Scientist: The target is a peptidase S26 domain-containing protein from Actinomycetota.

Target sequence: MSLFGIFGRVIVEGTSMQPTYNPLDWLLVHYGFFGKKYLFLRLGDVVVIEREKQPGVFYIKRIAEIALDTNGKKSYYVRSDNEAGTDSRTWGYLDESEIVANVIGRIKRN

Starting minibinder sequence: EEEQTLPFQADRNTTVRLRLRLLPSPEDSYRIRVRIFRDENGRPAPTPLQTKDVNVPREVRVLFAHFRVPDVGGDFILVLRQ

All structures and binding effects discussed here are computed, not measured.

Does predicted binding get worse or better with the binder mutations Val62Ile + Leu63Pro?

Colleague: Much worse, most likely. In the starting design, our template, Val62 makes a backbone hydrogen bond with target Leu68, and Leu63 rests against target Leu68, Asp69 and Thr70. The mutant has no reliable placement. Proline lacks an amide hydrogen and may distort this pairing strand.

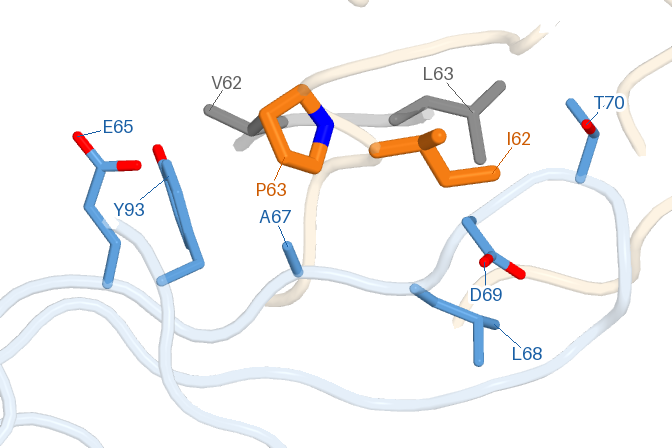
Val62Ile + Leu63Pro near target Ala67 to Thr70, with old side chains gray, new ones orange and target residues blue. Throughout, dashed lines are the polar contacts of just the one model drawn; a bond that most other predictions lack is treated as absent in the text.

Scientist: Is it true that Lys52Gln + Phe64Asn would leave binding unaffected?

Colleague: No, predicted binding drops. Position 52 trades a hydrogen bond to target Asn71 for one to Thr70. Asn64 keeps the backbone pairing but loses the ring's contacts with target Ala67 and Tyr93, a patch that probably prefers a large nonpolar group.

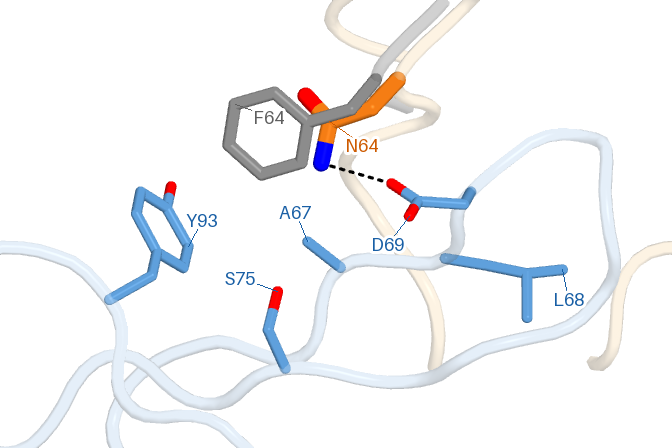
Phe64Asn beside target Ala67, Asp69 and Tyr93.

Scientist: Would Leu63Thr + Ala65Leu be a step backward?

Colleague: Yes, modelled binding worsens sharply, and the binder's placement becomes uncertain. Threonine offers less nonpolar surface where Leu63 meets target Leu68, while leucine adds bulk where Ala65 only grazes target Thr70. Either could be responsible.

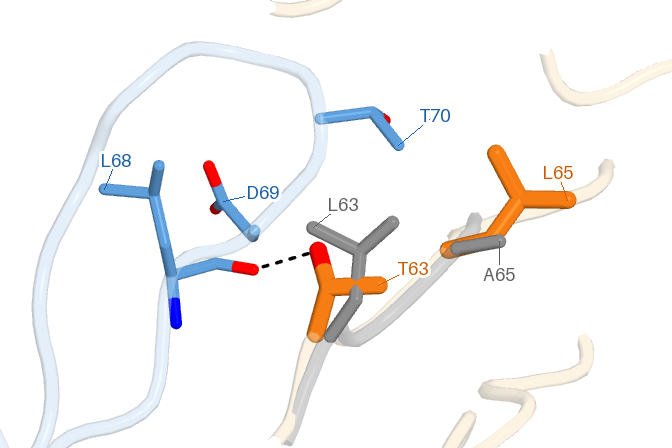
Leu63Thr + Ala65Leu beside target Leu68, Asp69 and Thr70.

Scientist: Is Glu27Asp + Val72Glu likely to make the binder stickier?

Colleague: No, its predicted binding is about the same. Both positions lie in binder loops that make no lasting contact with the target, before or after. The template stays as it is.

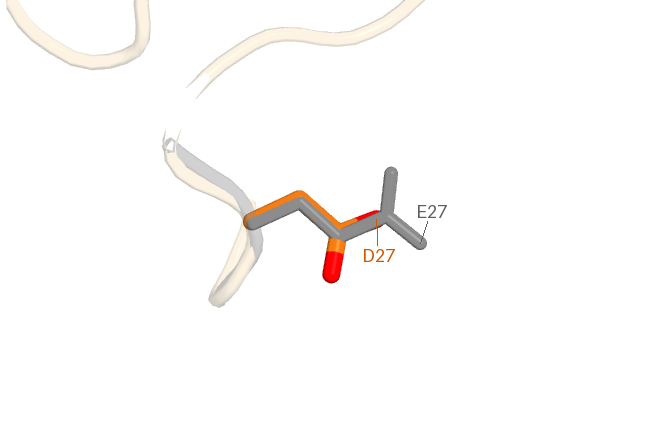
Glu27Asp, with no target residue near enough to draw.

Scientist: Which direction does affinity move with Val34Trp + Val62Gly?

Colleague: Steeply downward in the prediction, with no dependable bound structure. Tryptophan may be too large where Val34 meets target Thr70. Glycine removes the side chain that touches target Ala67 and may loosen the pairing strand.

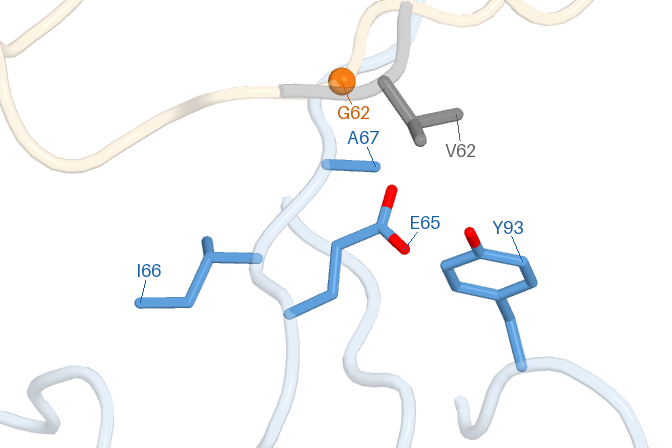
Val62Gly beside target Glu65, Ile66 and Ala67.

Scientist: Does binding get worse or better with Asn55Met + Val56Phe + Phe64Met?

Colleague: It is predicted to get far worse. In the template, Val56 sits against target Leu68, which Asn55 only brushes, and Phe64 covers target Ala67 and Tyr93. Crowding at 56 or losing the ring at 64 could matter, but the new complex is too uncertain to tell.

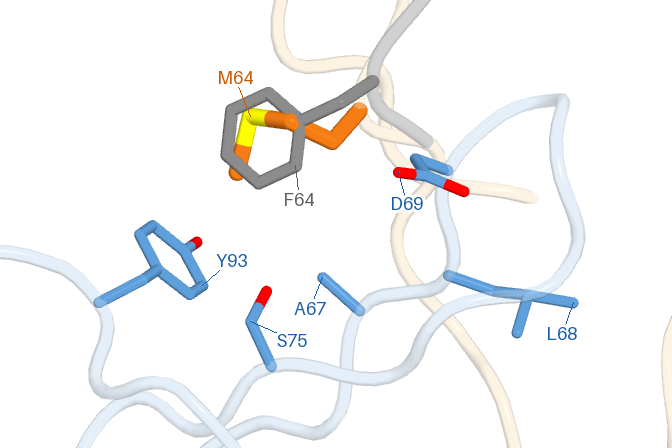
Phe64Met beside target Ala67, Asp69 and Tyr93.

Scientist: Would Glu59Asn + Arg61Pro + Val62Ile leave binding unaffected?

Colleague: No, computed binding falls. Ile62 keeps valine's contacts, but in the preceding binder loop, position 59 loses target Leu43 and Val60 loses target Ile66. That suggests the cost lies in the loop, though no mutation is isolated.

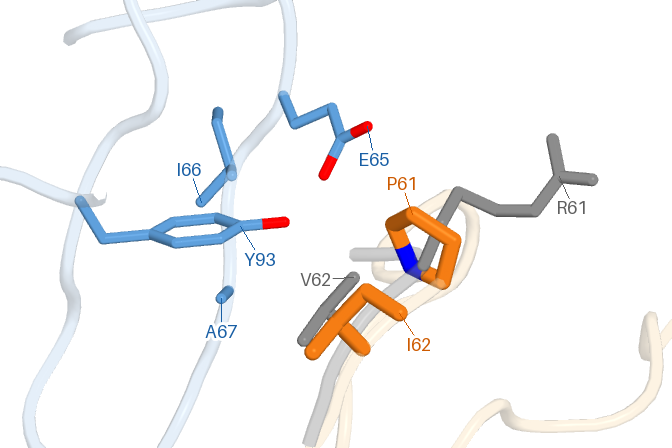
Arg61Pro + Val62Ile beside target Glu65, Ile66 and Ala67.

Scientist: Would Arg21Lys + Pro57Leu + Phe64Tyr set the binder back?

Colleague: Yes, a long way in the prediction, and no convincing complex emerges. Arg21 and Pro57 only skim the target in the template, whereas Phe64 is closely engaged. Tyrosine's hydroxyl may fit poorly near target Ala67 and Tyr93, or losing proline may reshape the neighboring binder loop.

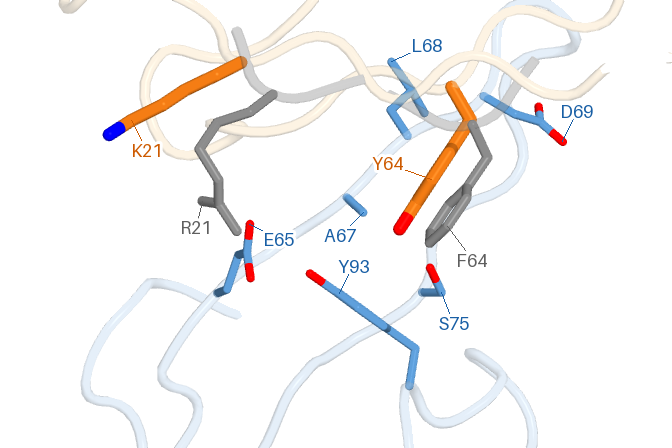
Arg21Lys + Phe64Tyr near target Glu65, Ala67 and Tyr93.

Scientist: Is Glu59Asn + His66Phe likely to make it stickier?

Colleague: No, it is expected to be less sticky. Position 59 still touches target Leu43, and position 66 still touches target Asp69, so the contacts don't explain the decline.

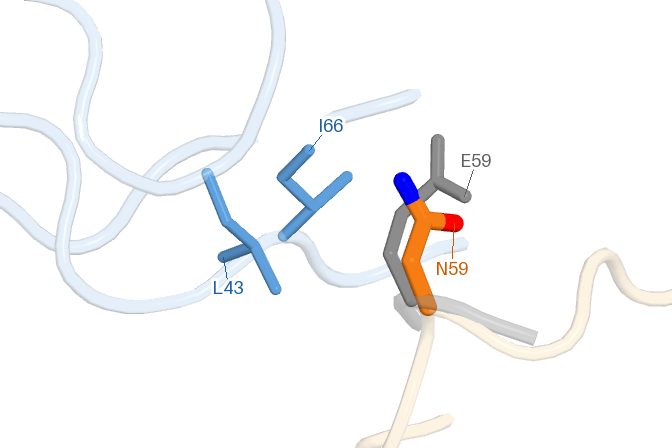
Glu59Asn beside target Leu43 and Ile66.

Scientist: Which way does affinity move with Arg61Asn + Leu63Ile?

Colleague: Upward, by prediction, and this design becomes the template. Arg61 hardly reaches target Ile66, but Asn61 hydrogen-bonds to that residue's backbone through both its own backbone and its side chain, and nestles against target Leu43 and Glu65. This plausibly extends the strand pairing. Ile63 narrows its contact to target Leu68, while binder Arg19 gains a salt bridge to target Glu65. The two mutations share the credit.

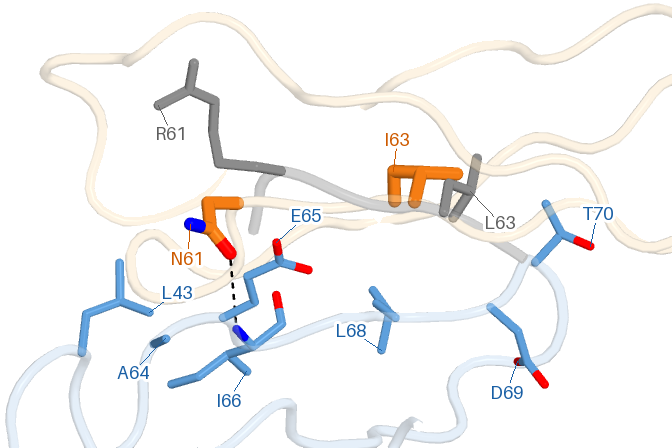
Arg61Asn + Leu63Ile near target Leu43, Glu65, Ile66 and Leu68.

Scientist: Is binding worse or better with Arg17Val + Val34Thr + Val62Ala?

Colleague: Far worse than the new template, as modelled. Ala62 keeps the backbone bonds but no longer reaches target Glu65. Thr34 hardly meets target Thr70, and position 17 loses a faint contact with target Tyr93. Backbone pairing apparently needs side-chain support.

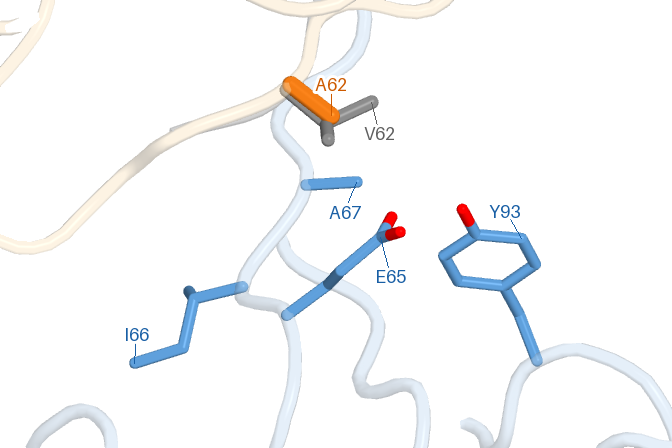
Val62Ala beside target Glu65, Ile66 and Ala67.

Scientist: Is it true that Arg17Pro + Ile63Gln + Phe64Asp would make no difference?

Colleague: No, predicted binding plunges, and the binder cannot be placed with confidence. Polar groups replace the nonpolar ones against target Ala67, Leu68 and Tyr93. Asp64 might also repel target Asp69, and Pro17 might disturb its own strand.

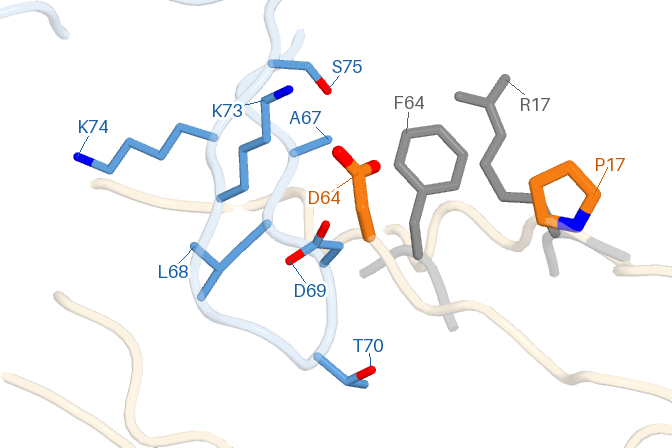
Arg17Pro + Phe64Asp laid onto the template's pose, near target Ala67 to Thr70.

Scientist: Would Arg19Ser + Val54Leu be a step backward?

Colleague: No, the prediction is more like standing still, and the template is kept. Ser19 gives up the salt bridge to target Glu65 and a hydrogen bond to Tyr93. Leu54 keeps target Thr70 but loses Leu68. Those contacts may be dispensable, or offset by a new backbone hydrogen bond from binder His66 to target Thr70.

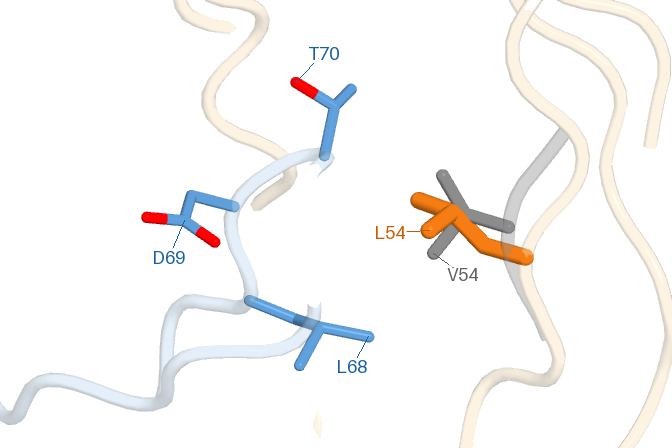
Val54Leu beside target Leu68, Asp69 and Thr70.

Scientist: Is Asp39Asn + His66Asp + Val69Ala likely to make the binder stickier?

Colleague: Yes, it is predicted to be stickier, and all three mutations enter the template. The contacts don't say why. Binder positions 39 and 69 have no persistent target partner, and where His66 rests on target Asp69, Asp66 puts a like charge nearby, which is normally unfavorable.

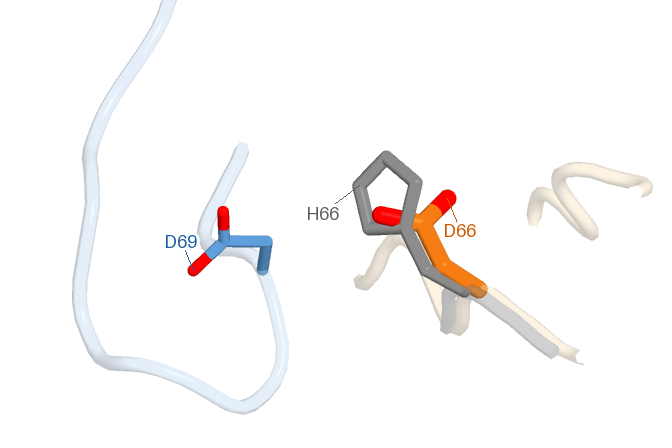
His66Asp beside target Asp69.

Scientist: Where does affinity go with Glu2Ile + Val62Ile?

Colleague: Nowhere much in the prediction, so neither is carried forward. Position 2 is off the interface. Ile62 preserves the contacts with target Glu65 and Ala67 and the backbone pairing, though binder Asn61 slips off Glu65. Another beta-branched side chain seems acceptable here.

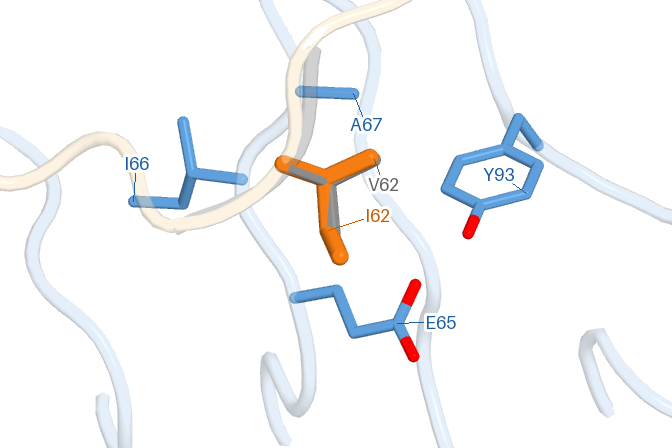
Val62Ile beside target Glu65, Ile66 and Ala67.

Scientist: Does Arg19Ala + Ile63Gln make binding worse or better?

Colleague: Much worse, according to the prediction. Ala19 loses target Glu65 and Tyr93. Gln63 gains hydrogen bonds to the target backbone at Leu68 and Asp69, but binder Phe64 loses its backbone bond with target Thr70. Since the Ser19 design tolerates losing arginine, glutamine upsetting the pairing is the likelier cause.

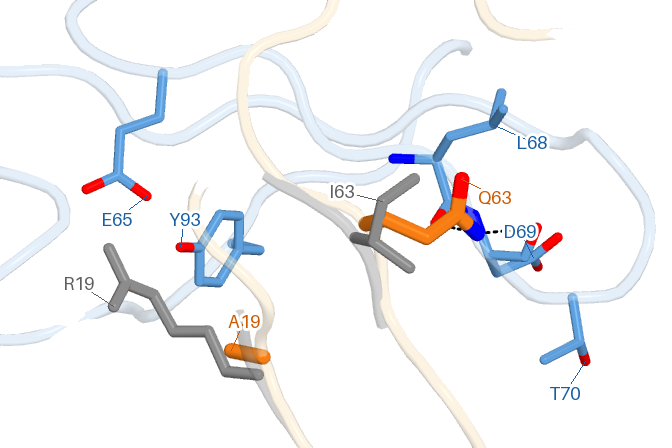
Arg19Ala + Ile63Gln near target Glu65, Leu68, Thr70 and Tyr93.

Scientist: Would binding be unaffected by Arg21Ala + Val54Ser?

Colleague: No, it is expected to drop. In this template Arg21 forms a salt bridge with target Glu65 and Val54 leans on target Thr70, and the smaller replacements do neither. Thr70 also loses its contact with binder Lys52 and its backbone bond with Phe64, suggesting that this end of the interface loosens.

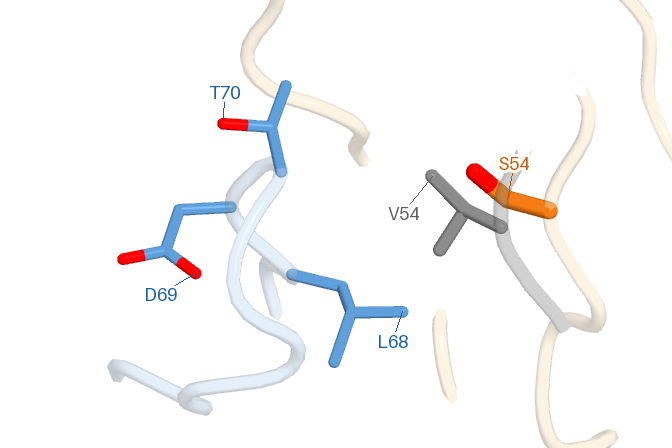
Val54Ser beside target Leu68, Asp69 and Thr70.

Scientist: Would Arg21Lys + Val34Lys + Glu59Asp be a step backward?

Colleague: Yes, computed binding worsens greatly. Lys21 and Asp59 keep their charges but lose the salt bridges to target Glu65 and Lys74, respectively, perhaps for lack of reach. Lys34, like valine, only grazes target Thr70, but binder Lys52 and Val54 come away from it. Binder Arg58 also ends up near the like-charged target Arg42.

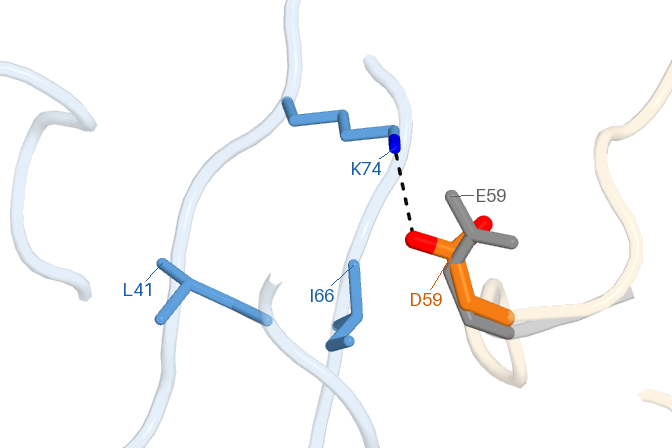
Glu59Asp beside target Leu41, Ile66 and Lys74.

Scientist: Is Asn61His + Ile63Val + Phe64Leu likely to make it stickier?

Colleague: No, less sticky in the prediction. His61 keeps the backbone pairing with target Ile66 but lacks asparagine's side-chain hydrogen bond. Val63 scarcely reaches target Leu68, Leu64 loses target Asp69, and binder Arg21 loses its salt bridge. The smaller side chains at 63 and 64 probably cover the target strand less well.

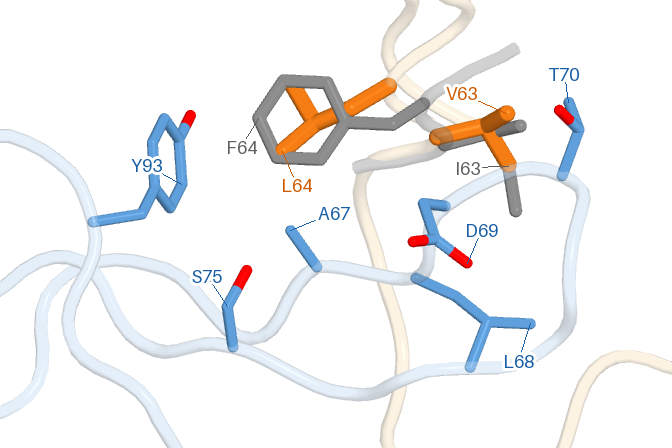
Ile63Val + Phe64Leu near target Ala67, Leu68, Asp69 and Tyr93.

Scientist: Which design comes out best overall?

Colleague: The one carrying Asp39Asn + Arg61Asn + Leu63Ile + His66Asp + Val69Ala. It is predicted to bind far better than the start, with a confidently modelled interface.

Final sequence: EEEQTLPFQADRNTTVRLRLRLLPSPEDSYRIRVRIFRNENGRPAPTPLQTKDVNVPREVNVIFADFRAPDVGGDFILVLRQ

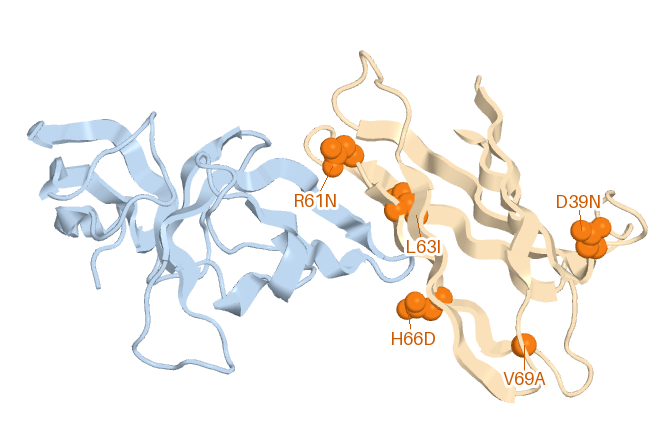
The final complex, with the target pale blue, the binder pale orange and side chains that differ from the start as orange spheres.

Scientist: So what does this target want from a binder?

Colleague: The predictions favor binder residues 61 to 64 pairing, backbone to backbone, with the target from Ile66 to Thr70. They favor asparagine at 61 for its extra hydrogen bond, valine or isoleucine at 62 over target Ala67, isoleucine at 63 against target Leu68, and phenylalanine at 64 across target Ala67, Asp69 and Tyr93.

Around that core, they favor long charged side chains, with Arg21 reaching target Glu65 and Glu59 reaching target Lys74, while Lys52 and Val54 support target Thr70. Binder Arg19 looks more negotiable, and Asp66 is no evidence that like charges help.

They disfavor proline in the pairing segment, very small residues at 62, polar residues at 63, replacing Phe64, and shortening the side chains at 21 and 59. Every design changes several residues at once, so each of these preferences remains an inference.